User: How can an antibody grip a site made of small hydrophobic side chains, a few rings and exposed backbone? The target is a cupredoxin domain-containing protein from Actinomycetes.

Target: MTITVHVGAVVTWTNADQDSHTVTSVPPASQLQSPALNTSGVYRHTFTAAGTYAYLCTIHPFMTGTVVVTR

Starting Fv: VH: EVQLQQSGPELVKPGASVKMSCKASGYTSTNDGMHWVKQKPGQGLEWIGYINLNDGTTKYNEKFKGKATLTSDKSSSTAYMELSSLTSEDSAVYYCARGLGFEYWGQGTLVTVSA VL: DIVMTQSPATLSVTPGDRVSLSCRASQSVTVFLHWYRQKSHESPRLLIKYATVLESGIPSRFSGSGSGSDFTLSINSVEPEDVGVYYCQNLHGPSLTFGSGTKLEIK

Model: It must cover nonpolar surface without stranding polar groups. All structures and binding effects here are computed, not measured. Numbering is sequential along each chain; antibody residues carry HC (heavy chain) or LC (light chain), and unlabelled residues are the target's.

User: HC Asp55 hydrogen-bonds to His60 near the like-charged Asp19, while LC Phe32 covers Val26, Ala54, Leu56 and Thr64. What do HC Asp55His and LC Phe32Tyr do?

Model: They bring a predicted loss. HC His55 meets Ile59. LC Tyr32 bonds to Tyr55's backbone but leaves Ala54 and Leu56, perhaps a poor trade.

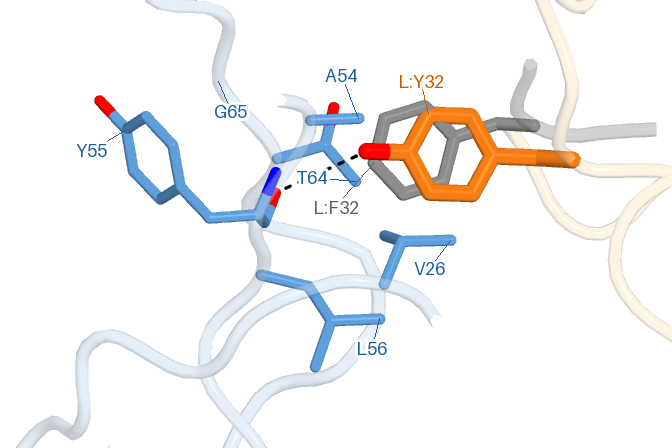
LC Phe32Tyr near Val26, Tyr55 and Thr64, with the old side chain gray, the new orange and target residues blue. In every panel, a dashed line is a polar contact in that particular model; the text counts only contacts that most of the models share.

User: What about HC Asp55Ser and LC Phe32Val, at those same sites?

Model: Again, a predicted loss. HC Ser55 finds no lasting partner, and LC Val32 keeps only Val26, probably too small to span the patch.

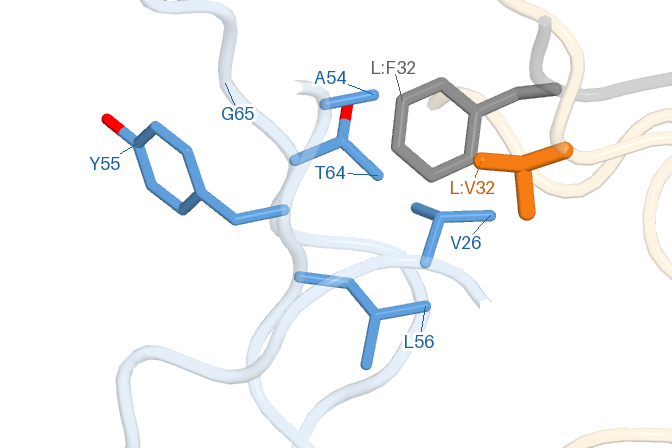
LC Phe32Val near Val26, Ala54 and Leu56.

User: HC Thr57 touches His60; LC Tyr50 covers Val26, Pro27 and Leu56. And HC Thr57Tyr with LC Tyr50Ser?

Model: The pair gives a predicted loss. HC Tyr57 keeps His60, while LC Ser50 bonds to Pro27's backbone, which may not repay the missing ring's coverage.

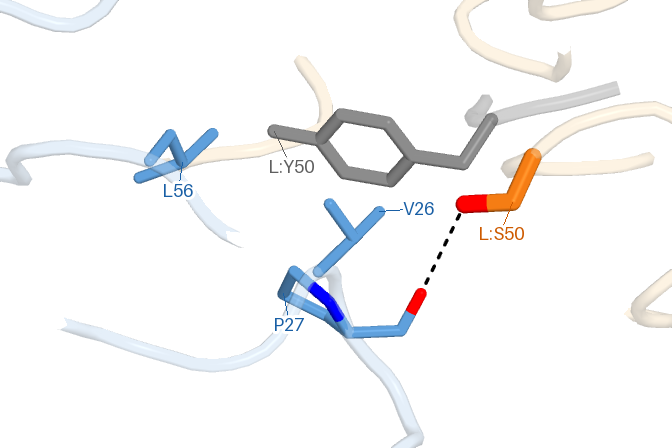
LC Tyr50Ser near Val26, Pro27 and Leu56.

User: How about HC Asp55Tyr, replacing the His60 partner, with LC His92Asn, where histidine hydrogen-bonds to Thr64?

Model: A predicted gain makes this the working design. HC Tyr55 lies against Ile59, and LC Asn92 preserves the Thr64 bond. Removing charge repulsion while adding a ring may help, though neither edit is isolated.

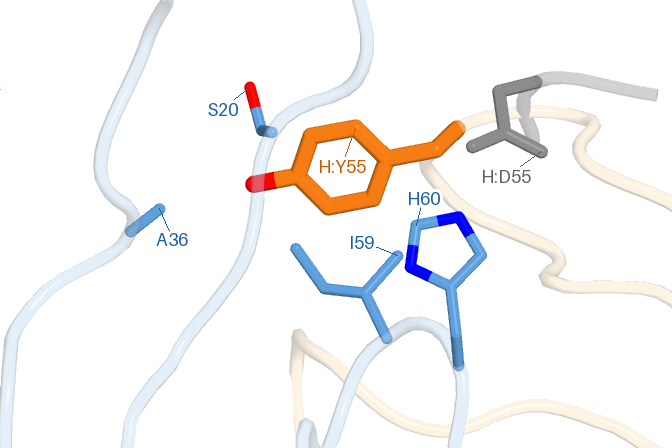
HC Asp55Tyr near Ile59 and His60.

User: HC Asn31 touches Ile59, and LC Pro94 grazes Phe62. What follows HC Asn31Thr and LC Pro94Asn?

Model: Predicted binding is essentially unchanged, so neither is kept. HC Thr31 retains Ile59 and bonds to Thr58, while LC Asn94 has no stable contact. Small effects may cancel.

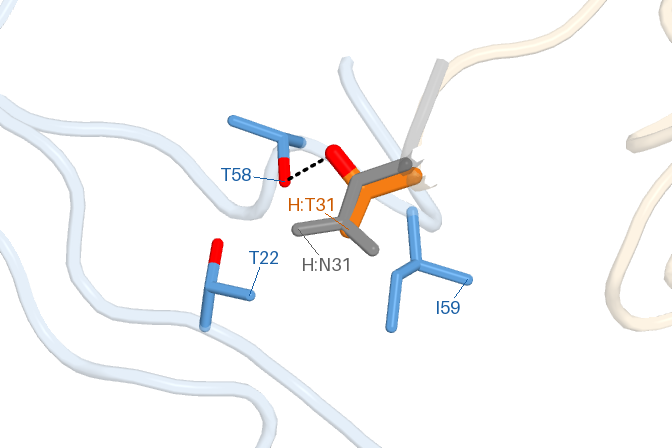
HC Asn31Thr near Thr58 and Ile59.

User: LC Phe32 still spans its patch, and LC Tyr50 now covers Val26 and Pro27. What of LC Phe32Asp with LC Tyr50Ser?

Model: The predicted loss is large, and no reliable binding arrangement emerges. Removing both rings and putting a charge against nonpolar surface is a plausible cause.

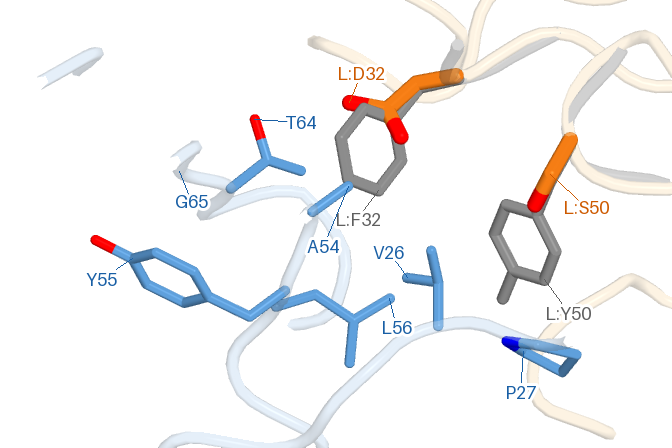
LC Phe32Asp and LC Tyr50Ser, overlaid on the earlier design's pose, near Val26, Pro27 and Leu56.

User: HC Tyr50 bonds to Ile59's backbone and covers Pro61 and Phe62. Suppose HC Tyr50Leu joins HC Asn31Gln, beside Ile59?

Model: That is a large predicted loss. HC Leu50 keeps Pro61 and Phe62 but cannot hydrogen-bond, and HC Gln31 exchanges Ile59 for a Thr58 bond. Loosening Ile59 from two sides may be costly.

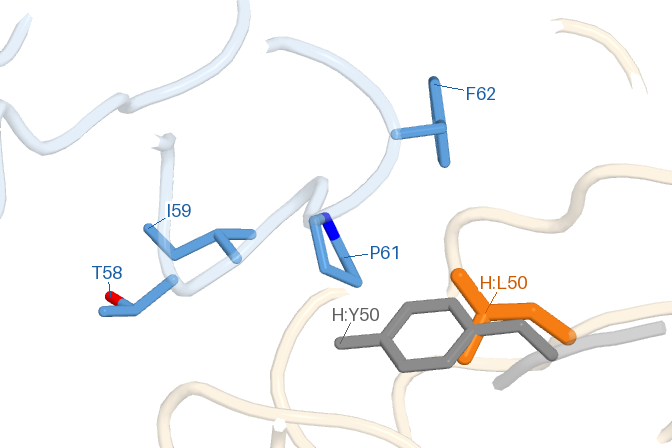
HC Tyr50Leu near Ile59, Pro61 and Phe62.

User: HC Tyr55 touches Ile59, and HC Lys59 touches Phe62. How do HC Tyr55Phe and HC Lys59Ile fare?

Model: They yield a predicted loss. Both keep their partners, so the contacts offer little explanation.

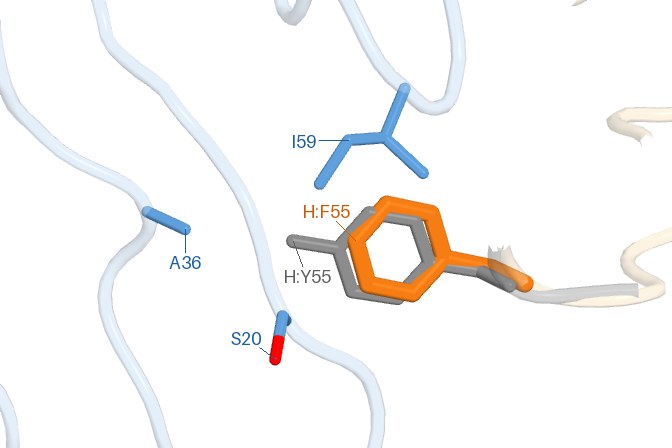
HC Tyr55Phe near Ala36 and Ile59.

User: And HC Tyr50Trp with LC Phe32Tyr, enlarging the rings on Pro61 and Val26?

Model: A large loss is predicted. HC Trp50 adds His60 but loses the Ile59 backbone bond, and LC Tyr32 again abandons Ala54 and Leu56. New bonds to Asp19 and Ser20 elsewhere apparently cannot compensate.

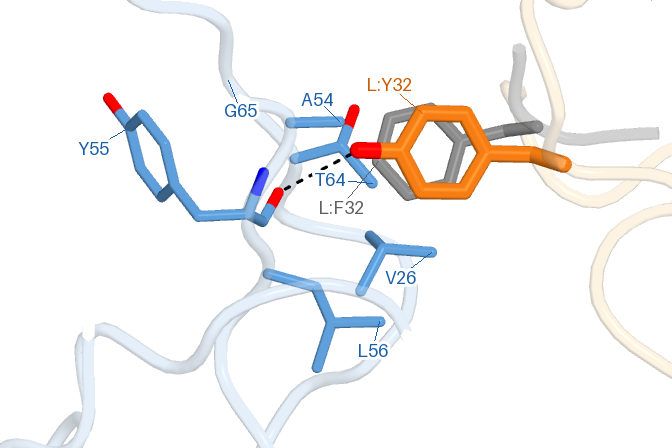
LC Phe32Tyr near Ala54, Tyr55 and Leu56.

User: Consider HC Tyr55Trp, at Ile59, with LC Tyr50Leu, at Val26 and Pro27.

Model: This too is a large predicted loss. HC Trp55 adds Ala36, and LC Leu50 swaps Pro27 for Ala54. HC Tyr50 loses Phe62 and LC Phe32 loses Val26, suggesting a disturbed fit.

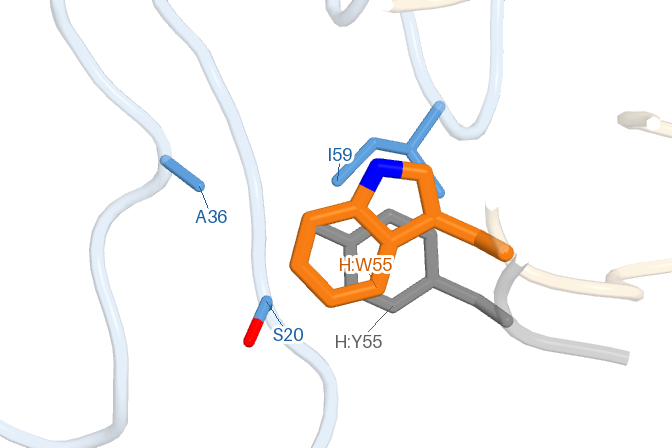
HC Tyr55Trp near Ala36 and Ile59.

User: What if HC Asn31His alters the Ile59 contact, and LC Tyr50Ile the Val26 and Pro27 contacts?

Model: The result is a predicted loss. HC His31 only brushes the target. LC Ile50 shifts from Pro27 to Ala54, and LC Phe32 again loses Val26. A flat ring may suit Pro27 better.

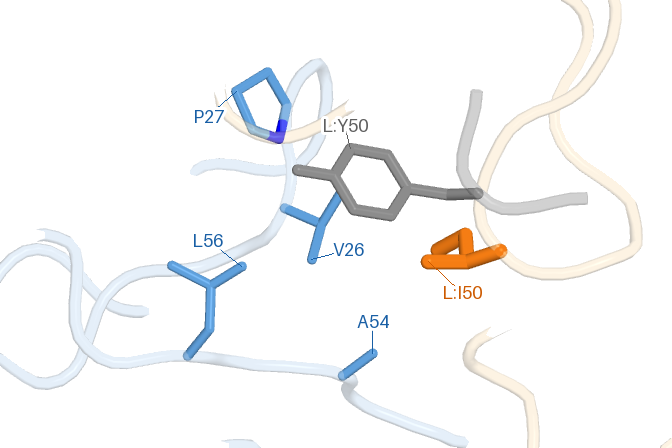
LC Tyr50Ile near Val26, Pro27 and Ala54.

User: HC Leu100 touches Leu56 and Thr58. What about HC Leu100Pro with HC Tyr50Phe, removing the hydroxyl bonded to Ile59?

Model: Together they make a predicted loss. HC Pro100 keeps only Thr58, and HC Phe50 touches Ile59, His60 and Phe62 without the bond. Either sacrifice could matter.

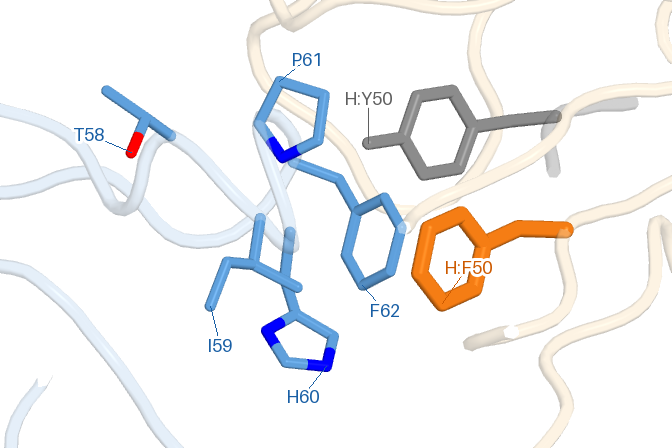
HC Tyr50Phe near Ile59, His60 and Phe62.

User: And HC Tyr55Met with HC Lys59Leu, facing Ile59 and Phe62 respectively?

Model: The predicted loss is large. Both partners remain and extra contacts appear elsewhere, leaving the cause unclear.

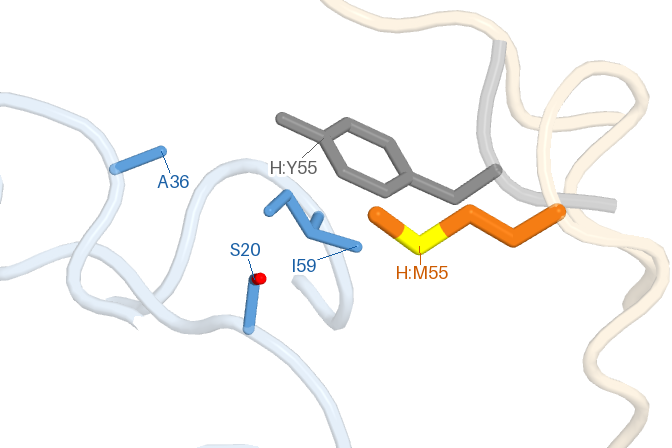
HC Tyr55Met near Ala36 and Ile59.

User: LC Asn92 bonds to Thr64, and LC Leu96 skims Phe62. What happens with LC Asn92Leu and LC Leu96Pro?

Model: A large predicted loss follows. LC Pro96 meets Phe62, but LC Leu92 touches Thr64 without bonding. A stranded hydroxyl or a proline-distorted loop could be responsible.

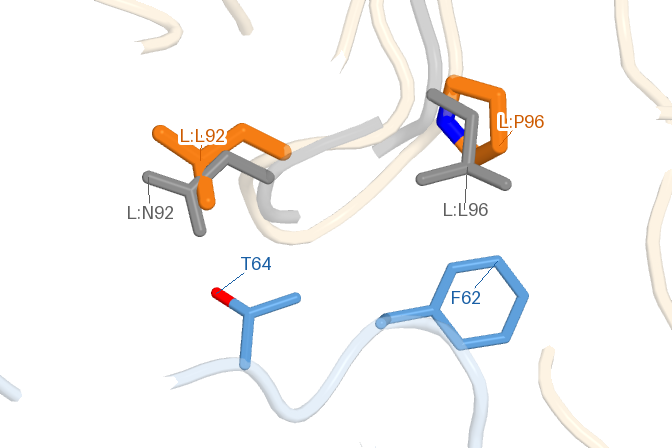
LC Asn92Leu and LC Leu96Pro near Phe62 and Thr64.

User: HC Gly33 has no regular partner. What if HC Gly33Ile accompanies HC Tyr50Leu, at Ile59, Pro61 and Phe62?

Model: This brings a predicted gain, and both enter the working design. HC Ile33, HC Leu50 and HC Leu100 surround Pro61, with HC Leu50 also keeping Phe62. Since HC Tyr50Leu fared poorly alongside HC Asn31Gln, context matters: the isoleucine may fill space the tyrosine vacates.

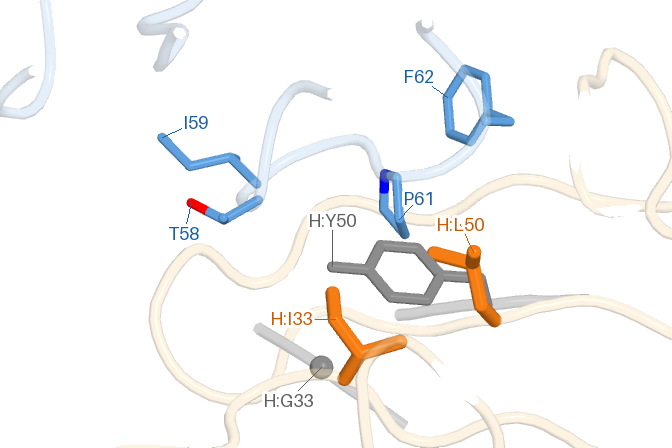
HC Tyr50Leu and HC Gly33Ile near Pro61 and Phe62.

User: HC Tyr55 rests against Ile59, while HC Thr57 now only grazes Ile59 and His60. How about HC Tyr55Asn with HC Thr57Asn?

Model: They produce a large predicted loss. HC Asn55 merely brushes Ile59, and HC Asn57 His60. Short polar amides probably cover this loop poorly.

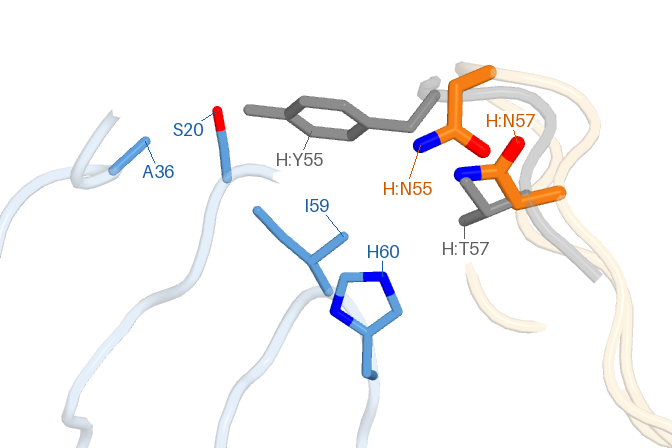
HC Tyr55Asn and HC Thr57Asn near Ile59 and His60.

User: And HC Thr57Val, at that light contact, with HC Thr58Ile, where threonine has no consistent partner?

Model: A gain is predicted, and the working design takes both. HC Val57 settles against His60 and Phe62, plausibly because a methyl replaces the hydroxyl. HC Ile58 still lacks a partner, though an indirect contribution is possible.

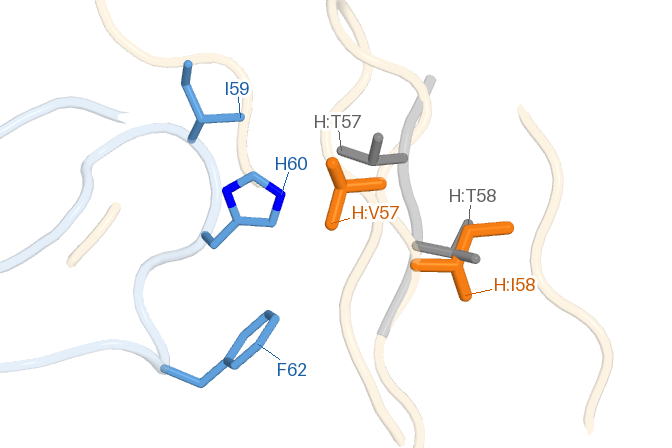
HC Thr57Val and HC Thr58Ile near His60 and Phe62.

User: What of HC Tyr55Gln, at Ile59, with LC Asn92Ile, at the Thr64 bond?

Model: That comes out as a predicted loss. HC Gln55 keeps Ile59, but LC Ile92 only skims Phe62 and Thr64. The missing hydrogen bond is again a suspect.

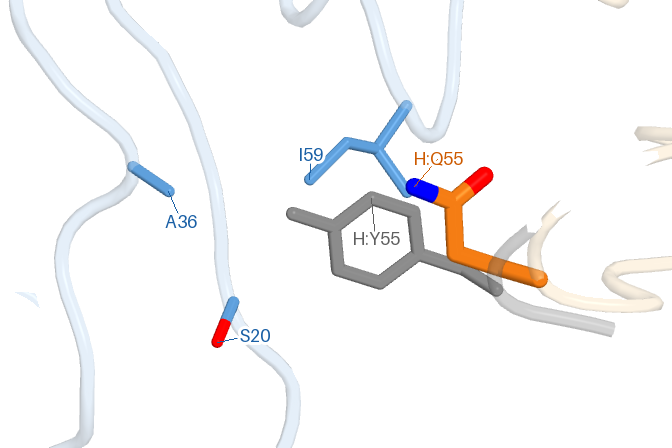
HC Tyr55Gln near Ala36 and Ile59.

User: Which design is best overall, and what does this target want?

Model: The best carries HC Gly33Ile, HC Tyr50Leu, HC Asp55Tyr, HC Thr57Val, HC Thr58Ile and LC His92Asn, a large predicted gain over the start, with a confidently modelled interface.

Final Fv: VH: EVQLQQSGPELVKPGASVKMSCKASGYTSTNDIMHWVKQKPGQGLEWIGLINLNYGVIKYNEKFKGKATLTSDKSSSTAYMELSSLTSEDSAVYYCARGLGFEYWGQGTLVTVSA VL: DIVMTQSPATLSVTPGDRVSLSCRASQSVTVFLHWYRQKSHESPRLLIKYATVLESGIPSRFSGSGSGSDFTLSINSVEPEDVGVYYCQNLNGPSLTFGSGTKLEIK

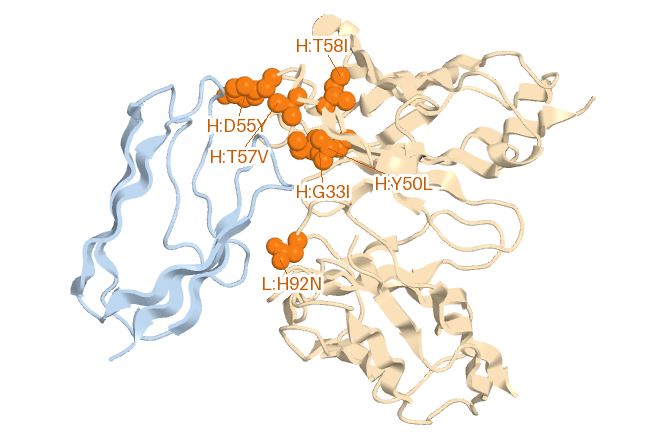
The final complex, with target pale blue, binder pale orange and changed side chains as orange spheres.

The predictions favor aliphatic side chains around His60, Pro61 and Phe62: HC Ile33, HC Leu50, HC Val57 and HC Leu100, with HC Lys59 retained beside Phe62. They favor rings elsewhere: HC Tyr55 against Ile59, LC Phe32 across Val26, Ala54, Leu56 and Thr64, and LC Tyr50 over Val26 and Pro27, with LC Val53 reaching Pro27 and Pro28. Polar anchors remain from HC Asn52 to Ile59's backbone and LC Asn92 to Thr64.

With the caution that every edit came paired, the predictions argue against replacing those rings, putting charge on the nonpolar patch, giving up the Thr64 bond, or shrinking HC Tyr50 without filling the space nearby.